Mutating a minibinder against a Eubacterium Hpt domain

The target was an Hpt domain from Eubacterium: MDSRYGMLKDVGIDIIELTDNMGFDDKMIEYVFKAFLKDENFEKLCKSIECKDYETAFFAAHTLKGVLSNLAIKNLQLICSDIVEKLRHKDYDNIDCEFKEFCNMYNEIRDTIMEVYDE

The starting binder had 66 residues: DEEEEEEEDSHSFFGRLLRRFKRRVKELKRRAEEKGMSEEEYKKAIKKLREEFLEALFSLDDDDDD

Computed backbone of the complex, before any changes:
């Protein structure tokens, strides 16, 4: 049980914030992270950045930032927030490096959640 | 509170459920502090909020049209 939370903590999920401040119990944490695996905003963001559709990218990133914040995925939330602000200010030339970092971290977190809660 | 007025178009259904839960917990904690709610009363209330959240979440997944 604690080993699962150790894995989640290692990728930047603040379990103590979820339980102590946000009111989650163990069952709810499992189900919200499984639901997170089904969220489409990451794929929408990736596709929109690739197509240079920065209006769509902004909405996807903004939506994803909210989900990350409410799941206490702190490290990814910080990168996502910076991407949201760059899109808000139309600073498109300075996104690619940070977006690559975001994608790498997102994939690591997704894989960890799958390992912890899926077979 | 400060996040209540966001447009529906800027948030997924999952995101809206999470914000609603967060808002309800924040309100519960405020009431607990103002009224001196007992630990037992708080545990019962937060358990109900969790159950309502999961019912809403499963109701979308339980559509089982496939």
């Amino acid at each position: 049980m604690d080993s699962r939370y150790g894995m989640l903590k290692d990728v930047g999920i603040d379990i103590i914030e979820l339980t102590d401040n946000m009111g989650f119990d163990d069952k709810m944490i499992e189900y919200v992270f499984k639901a997170f695996l089904k969220d489409e905003n990451f794929e929408k963001l990736c596709k929109s950045i690739e197509c240079k559709d920065y209006e769509t990218a902004f909405f996807a990133a903004h939506t994803l930032k909210g989900v990350l914040s409410n799941l206490a995925i702190k490290n990814l939330q910080l990168i996502c927030s910076d991407i949201v602000e760059k899109l808000r200010h139309k600073d498109y030339d300075n996104i690619d490096c940070e977006f690559k970092e975001f994608c790498n971290m997102y994939n690591e977190i997704r894989d960890t959640i799958m390992e912890v809660y899926d077979e | 509170d400060e996040e209540e007025e966001e447009e529906e178009d800027s948030h997924s259904f999952f995101g809206r459920l999470l914000r609603r839960f967060k808002r309800r917990v924040k309100e519960l904690k405020r009431r607990a502090e103002e009224k001196g709610m007992s630990e037992e009363e708080y545990k019962k209330a937060i358990k109900k909020l969790r159950e309502e959240f999961l019912e809403a979440l499963f109701s979308l997944d339980d559509d089982d049209d496939d």

The site was mostly helical, with a hydrophobic patch formed by the target's Met28, Tyr31, Val32, Ala35, Phe36, Val67 and Leu71. A loop containing Gly23 to Asp25 lay on one side, and Lys38 and Asp39 on another. The binder laid two helices across this surface. All structures and binding outcomes here were computed, not measured.

A script chose the mutations, always in the binder, and each mutant was compared with the best design so far, the current lead.

The first mutant changed Phe14 to Met and Leu18 to Phe, both in the first helix. Phe14 had nestled among the target's Val32, Ala35, Phe36, Val67 and Leu71, and Leu18 against its Asn70 and Leu71. Predicted binding was reduced. Phe18 reached further, to the target's Phe24 and Val32, but Met14 held no steady contact. A larger neighbor apparently could not make up for the missing ring.

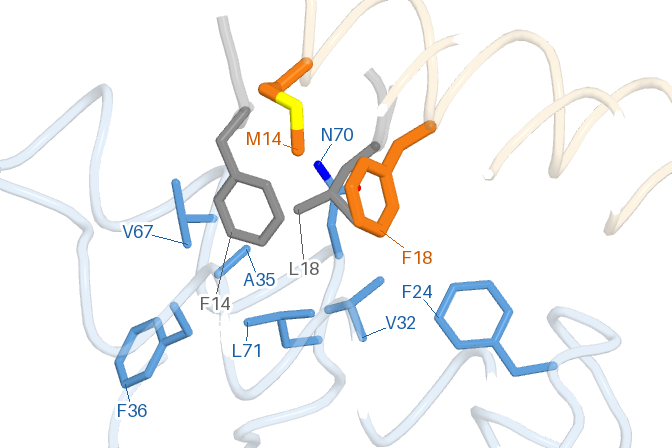
Leu18 to Phe and Phe14 to Met near the target's Phe24, Val32, Phe36 and Leu71, with old side chains gray, new ones orange and target residues blue. These views use one predicted model apiece and draw its polar contacts as dashes; only those that persist from model to model count as bonds in the text.

Next came Ser12 to Glu and Arg50 to Ile. Ser12 had only grazed the target, while Arg50, in the second helix, formed a salt bridge with the target's Asp25 and a hydrogen bond to its Gly23 backbone. Computed binding went down sharply, and no reliable complex emerged. Isoleucine's side chain can make neither bond, and Glu12 may also have been repelled by the target's Asp39.

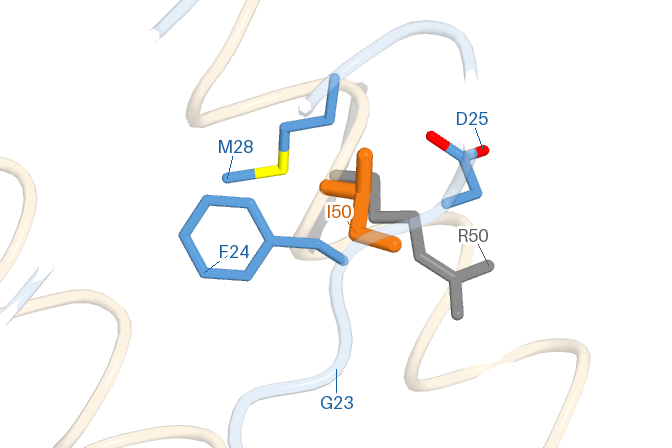
Arg50 to Ile, overlaid on the earlier pose, with the target's Gly23, Asp25 and Met28.

Lys29 to Tyr was paired with Ile46 to Ser. The lysine had hydrogen-bonded to the backbone of the target's Asp20 and Asn21, and the isoleucine brushed its Gly23. The modelled interaction got weaker. Neither replacement kept a steady contact, and the binder's Arg50 lost its backbone bond too, suggesting that this end of the interface had loosened.

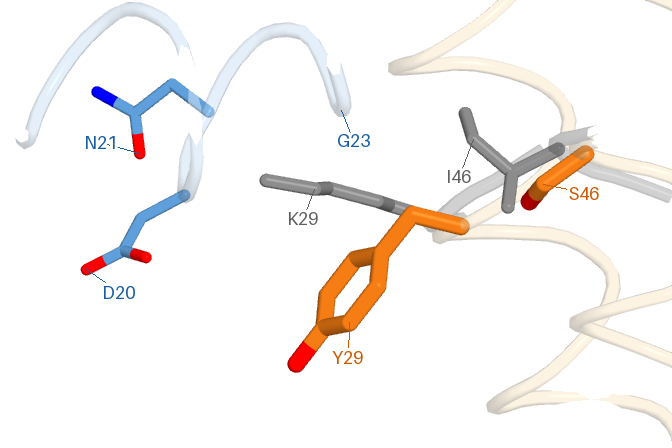
Lys29 to Tyr and Ile46 to Ser beside the target's Asp20, Asn21 and Gly23.

Another mutant combined Ser10 to Thr, Arg50 to Tyr, Phe53 to Trp and Leu57 to Met. Ser10 had no steady partner, Arg50 held the target's loop, Phe53 covered its Met28 and Val32, and Leu57 met its Tyr31 and Ala35. Predicted affinity was far lower, with no dependable pose. Two bulky rings a turn apart may have crowded the interface.

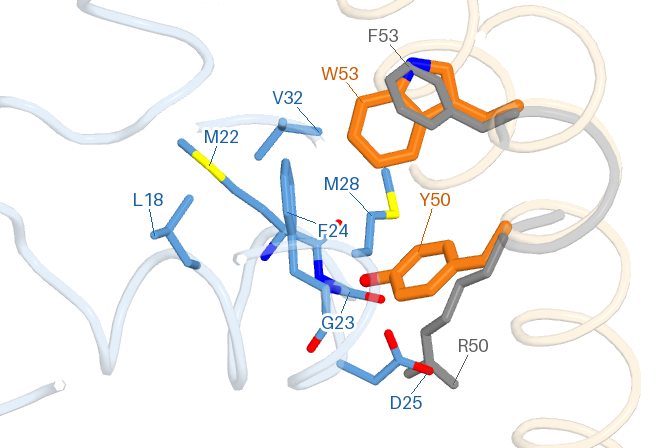
Arg50 to Tyr and Phe53 to Trp, overlaid on the earlier pose, with the target's Phe24, Met28 and Val32.

In the first helix, Phe21 to Asn came with Lys22 to Arg. The phenylalanine had rested on the target's Gly23, Phe24 and Met28, and the lysine scarcely reached its Asn70. Predicted binding was improved, and this mutant replaced the starting design as the current lead. The binder's Asn21 hydrogen-bonded to the backbone of the target's Met22, and Arg22 to the target's Asn70. The binder's Leu18 and Val25 also gained contact with Met22. Trading a ring for a small polar group may have let the helix settle closer.

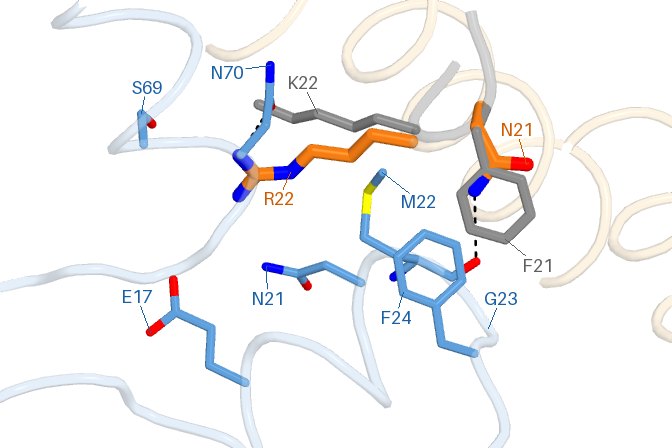
Phe21 to Asn and Lys22 to Arg with the target's Asn21, Met22 and Asn70.

Gly15 to Glu and Arg50 to Gln followed. Gly15 had skimmed the target's Val67 and Asn70, while Arg50 still bonded to its Gly23 but no longer formed the salt bridge. Predicted binding was essentially unchanged, so neither mutation was kept. Glu15 lay along the target's Thr63, Gly66 and Val67. Gln50 preserved the backbone bond, suggesting that a neutral hydrogen-bond donor could serve here.

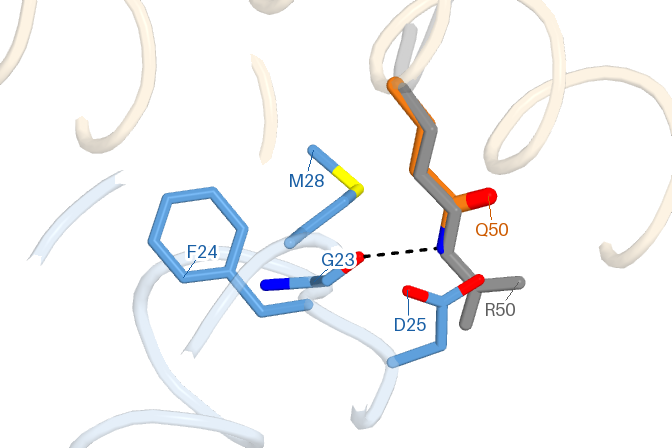
Arg50 to Gln beside the target's Gly23, Asp25 and Met28.

The next set was His11 to Ser, Arg22 to His, Lys29 to Tyr and Phe53 to Leu. His11 had lightly touched the target's Thr63, Arg22 bonded to its Asn70, Lys29 paired with its Asp20, and Phe53 covered its Phe24, Met28 and Val32. The modelled interaction got much weaker, leaving the binder's position uncertain. Losing two long polar side chains and a packing ring together was probably too much.

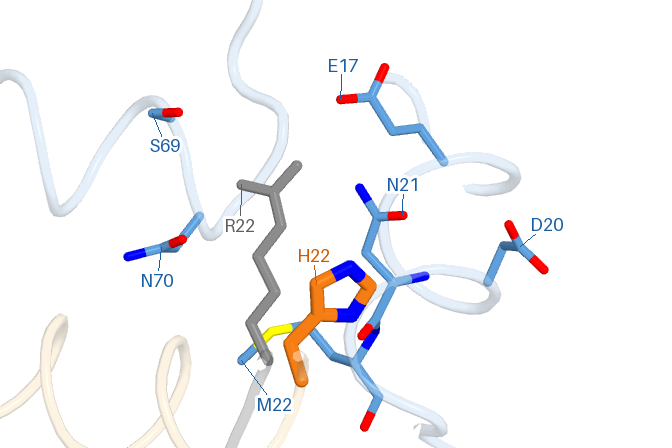
Arg22 to His, overlaid on the earlier pose, with the target's Asn21, Met22 and Asn70.

Phe14 to Met returned alongside Arg22 to Gly, Val25 to Ala and Leu54 to Val. Phe14 had occupied the hydrophobic patch, Arg22 and Val25 lay against the target's Asn21 and Met22, and Leu54 against its Met28 and Tyr31. These were predicted to diminish binding greatly, and no trustworthy pose remained. Every replacement was smaller, which likely left gaps under both helices.

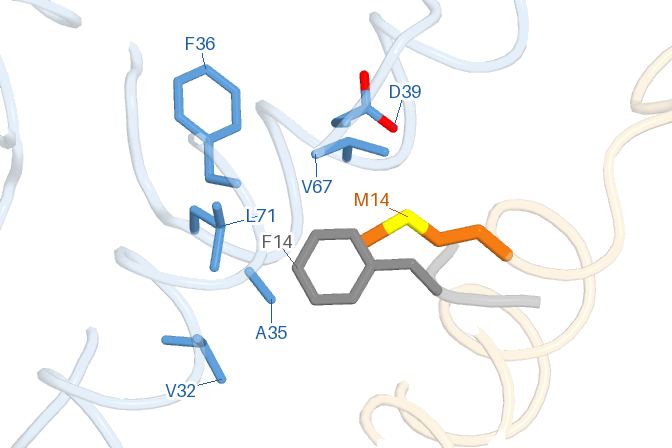
Phe14 to Met among the target's Val32, Phe36, Val67 and Leu71.

A further mutant carried Phe14 to Tyr, Arg22 to Lys, Lys29 to His and Arg50 to Met. Besides the ring in the patch, these replaced the hydrogen-bond partners of the target's Asn70, Asp20 and Gly23. Computed binding fell steeply, without a settled complex. Several polar anchors may have gone at once, though no single mutation could be blamed.

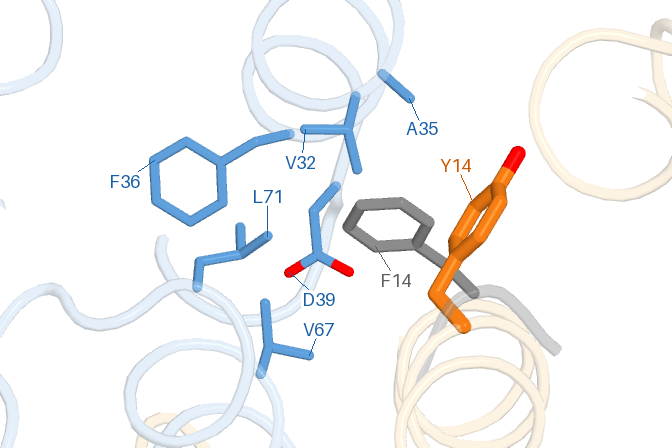
Phe14 to Tyr, overlaid on the earlier pose, with the target's Val32, Phe36 and Val67.

Then came Asp9 to Lys, Leu18 to Ile, Ile46 to Gln and Arg50 to Thr. Asp9 sat in a loop without a steady partner, Leu18 touched the target's Met22, Val67, Asn70 and Leu71, and Ile46 and Arg50 both met its Gly23. Predicted affinity was much lower, and the binder could not be placed reliably. Threonine may have been too short to reach the loop, and isoleucine's early branch may have fitted leucine's space poorly.

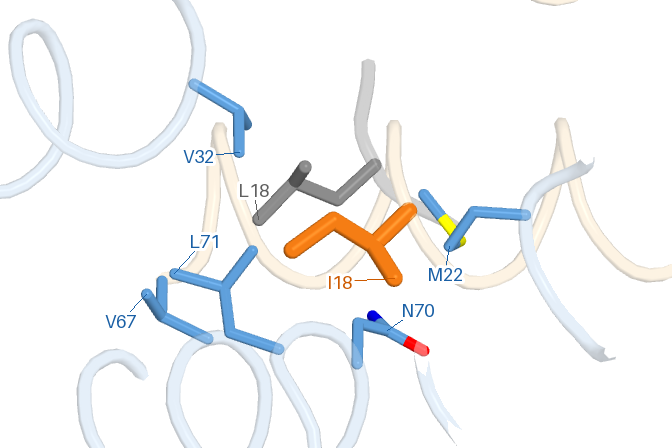
Leu18 to Ile, overlaid on the earlier pose, with the target's Met22, Val67 and Leu71.

Phe14 to Tyr was also tried with Arg19 to Glu, Val25 to Leu and Leu57 to Tyr. Phe14 had filled the patch, Arg19 grazed the target's Asn70, Val25 touched its Asn21 and Met22, and Leu57 its Tyr31. Predicted binding was greatly reduced. Tyr14 hydrogen-bonded to the target's Val32 backbone but lost its Leu71, and Tyr57 traded its Tyr31 for Ala35. Glu19 bonded to Asn70, and Leu25 kept the valine's partners. The new bonds perhaps could not repay the cost of burying a hydroxyl in a greasy pocket.

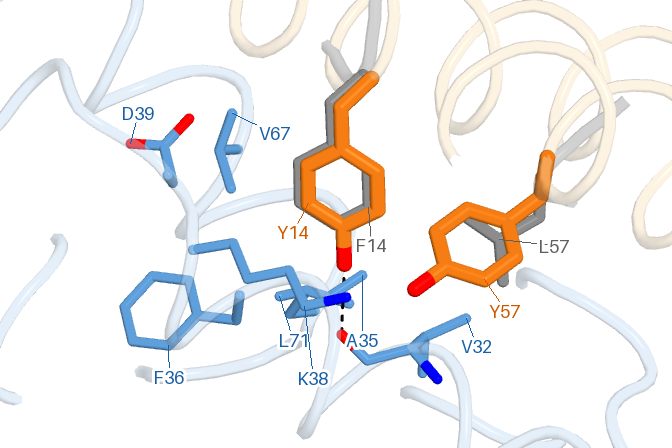
Phe14 to Tyr and Leu57 to Tyr with the target's Val32, Ala35, Phe36 and Leu71.

Lys35 to Glu and Asp64 to Met altered two residues with no steady hold on the target. Computed binding stayed about level, and the current lead was retained. Neither new side chain found a lasting partner, which probably explained the indifference.

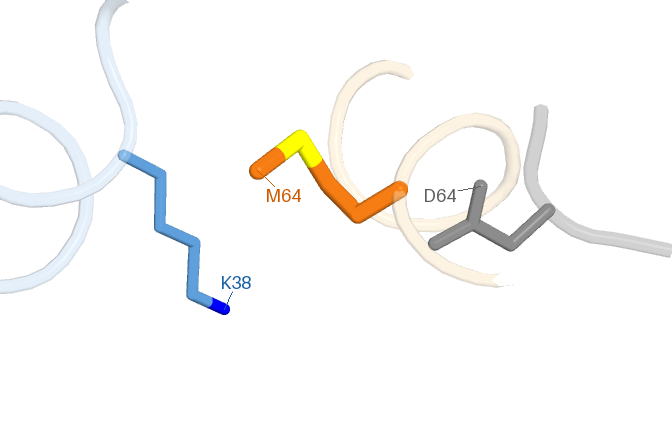
Asp64 to Met near the target's Lys38, with the old binder overlaid on the new pose.

Gly15 to Glu and Arg50 to Gln reappeared with Ile46 to Leu and Asp61 to Met. Gly15 had skimmed the target's Val67, Ile46 and Arg50 met its Gly23, and Asp61 formed a salt bridge with its Lys38. The modelled interaction got stronger, making this the current lead. Glu15 and Gln50 behaved as before, and Leu46 only brushed the loop. Met61 spread over the target's Lys34, Ala35 and Lys38, while the binder's Asp65 took over the salt bridge. Since the first two mutations had been neutral together, added packing from Met61 was a plausible cause, although it was never tested alone.

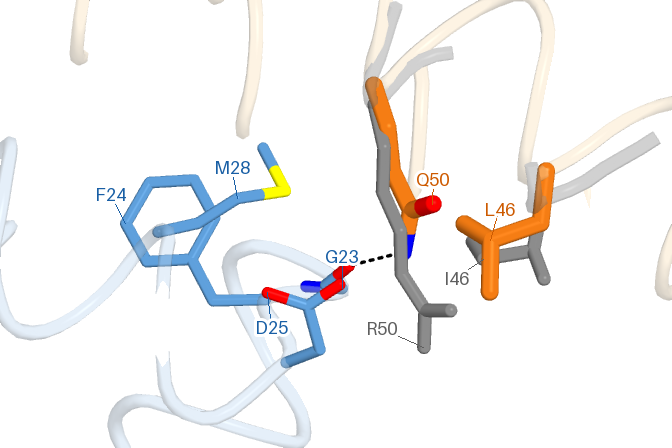
Arg50 to Gln and Ile46 to Leu beside the target's Gly23, Asp25 and Met28.

The following mutant had Ser10 to Leu, Ser12 to Thr, Phe14 to Ile and Arg22 to Ser. Ser10 had touched the target's Phe59, Ser12 hovered near its Asp39, Asn41 and Thr63, Phe14 filled the patch, and Arg22 bonded to its Asn70. Computed binding went far down, with no convincing pose. Isoleucine and serine probably lacked the reach of the residues at 14 and 22.

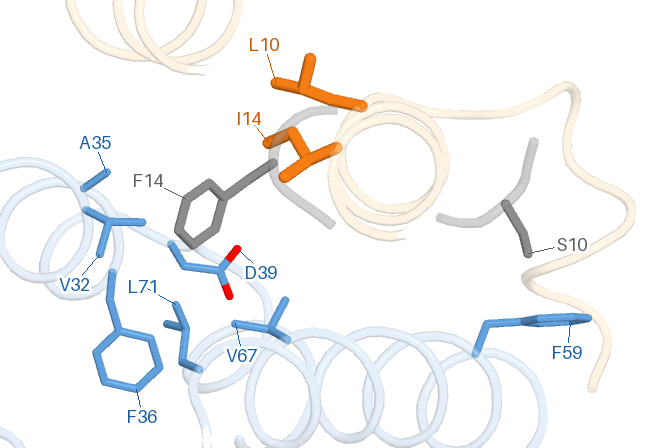
Phe14 to Ile and Ser10 to Leu, overlaid on the earlier pose, with the target's Val32, Phe36 and Phe59.

Ser12 to Leu went with Phe53 to Ala, replacing a marginal contact and the ring over the target's Phe24, Met28 and Val32. The pair was predicted to diminish binding severely. Leu12 just grazed the target's Thr63 and Ala53 its Met28, and the binder's Asp65 lost its salt bridge. The hollow left by the ring was the likelier cause.

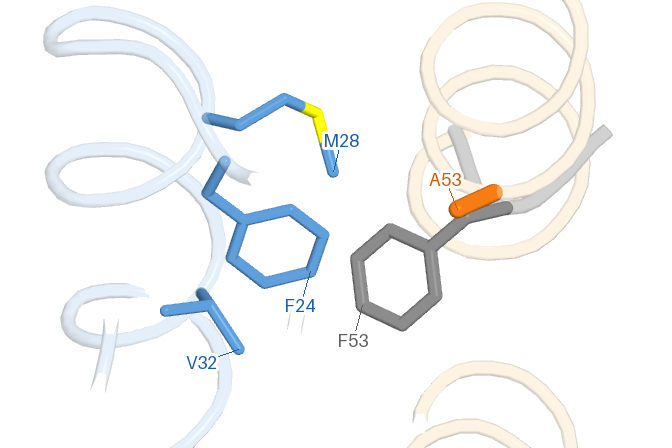
Phe53 to Ala with the target's Phe24, Met28 and Val32.

Ser12 to Ile was combined with Asp64 to Met, at positions with faint or no steady contact. Predicted affinity was higher, and both mutations entered the current lead. Ile12 leaned on the target's Phe59, Met64 lay against its Lys38, and the binder's His11 gained a backbone hydrogen bond to its Asn41. The interface seemed to have grown at its edges. Met64 had found no partner earlier, so its contact probably depended on the surrounding changes.

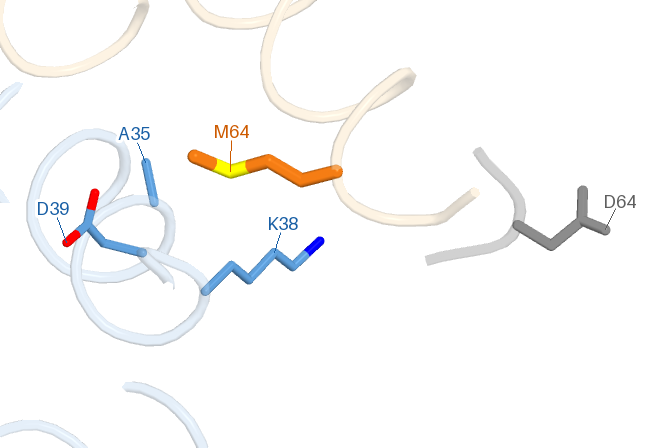
Asp64 to Met near the target's Ala35, Lys38 and Asp39, with the old binder overlaid on the new pose.

Another combination was His11 to Gly, Leu54 to Met, Phe58 to Gly and Asp63 to Leu. His11 had met the target's Asn41, Leu54 its Met28 and Tyr31, and Phe58 its Tyr31, while Asp63 had no steady partner. Predicted binding barely moved, and the set was dropped. Both glycines made only faint contact, Leu63 stayed unengaged, and Met54 kept the leucine's partners. New contacts may have compensated, including the binder's Met61 with the target's Tyr31 and a salt bridge from the binder's Arg22 to the target's Glu17.

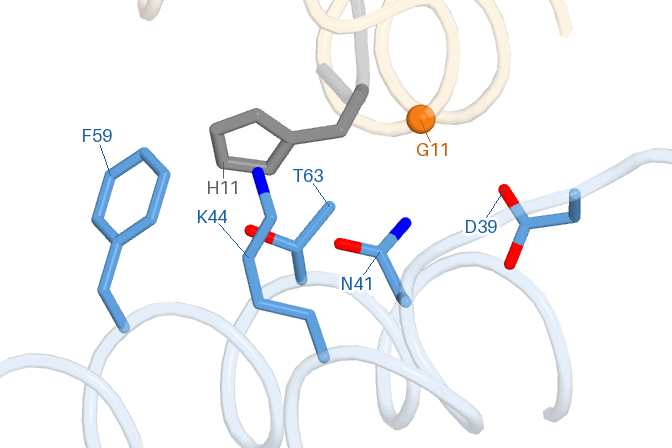
His11 to Gly near the target's Asp39, Asn41 and Thr63.

Glu52 to Asp accompanied Leu54 to Met. Glu52 had no steady contact, and Leu54 rested on the target's Met28 and Tyr31. The modelled interaction was about as strong as before, so the current lead stood. Asp52 remained unengaged and Met54 covered the same residues, suggesting that either hydrophobic side chain fitted.

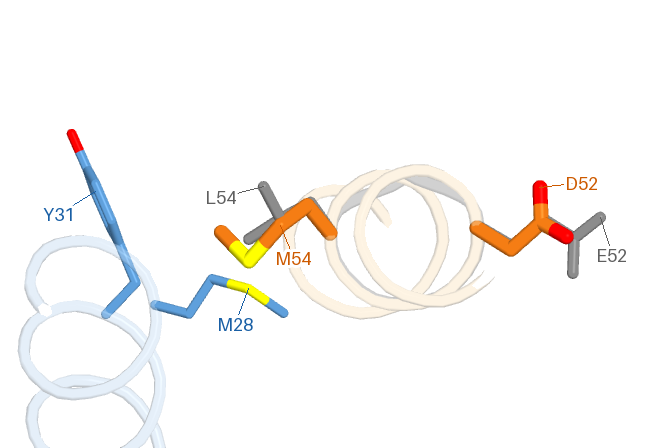
Leu54 to Met and Glu52 to Asp, with the target's Met28 and Tyr31.

The best design overall carried Ser12 to Ile, Gly15 to Glu, Phe21 to Asn, Lys22 to Arg, Ile46 to Leu, Arg50 to Gln, Asp61 to Met and Asp64 to Met. Its interface was confidently modelled, and its predicted affinity was far higher than at the start.

Its sequence was: DEEEEEEEDSHIFFERLLRRNRRRVKELKRRAEEKGMSEEEYKKALKKLQEEFLEALFSLMDDMDD

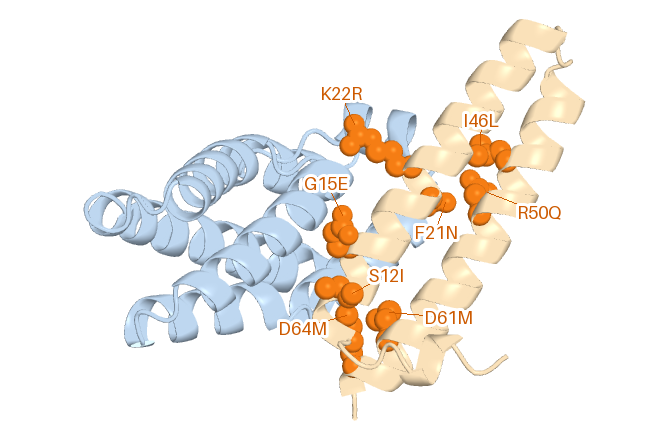
The final complex, with the target pale blue, the binder pale orange and side chains that differ from the start as orange spheres.

Against this target, the predictions favored a hydrophobic center built on the binder's Phe14, Leu18 and Phe53, supported by Leu57 and by leucine or methionine at 54. Around it they favored polar side chains: the binder's Asn21, Arg22 and Lys29 for the target's Met22, Asn70 and Asp20 respectively, and glutamine or arginine at 50 for its Gly23 backbone. At the edges they favored Ile12 against the target's Phe59, and methionines at 61 and 64 near its Lys38, with the binder's Asp65 supplying the counter-charge.

The changes to avoid were replacing either central phenylalanine, even with another aromatic residue, shortening Arg22, and losing the backbone bonds from 29 and 50. Each came with lower predicted binding, though always alongside other mutations, so the individual costs remained uncertain.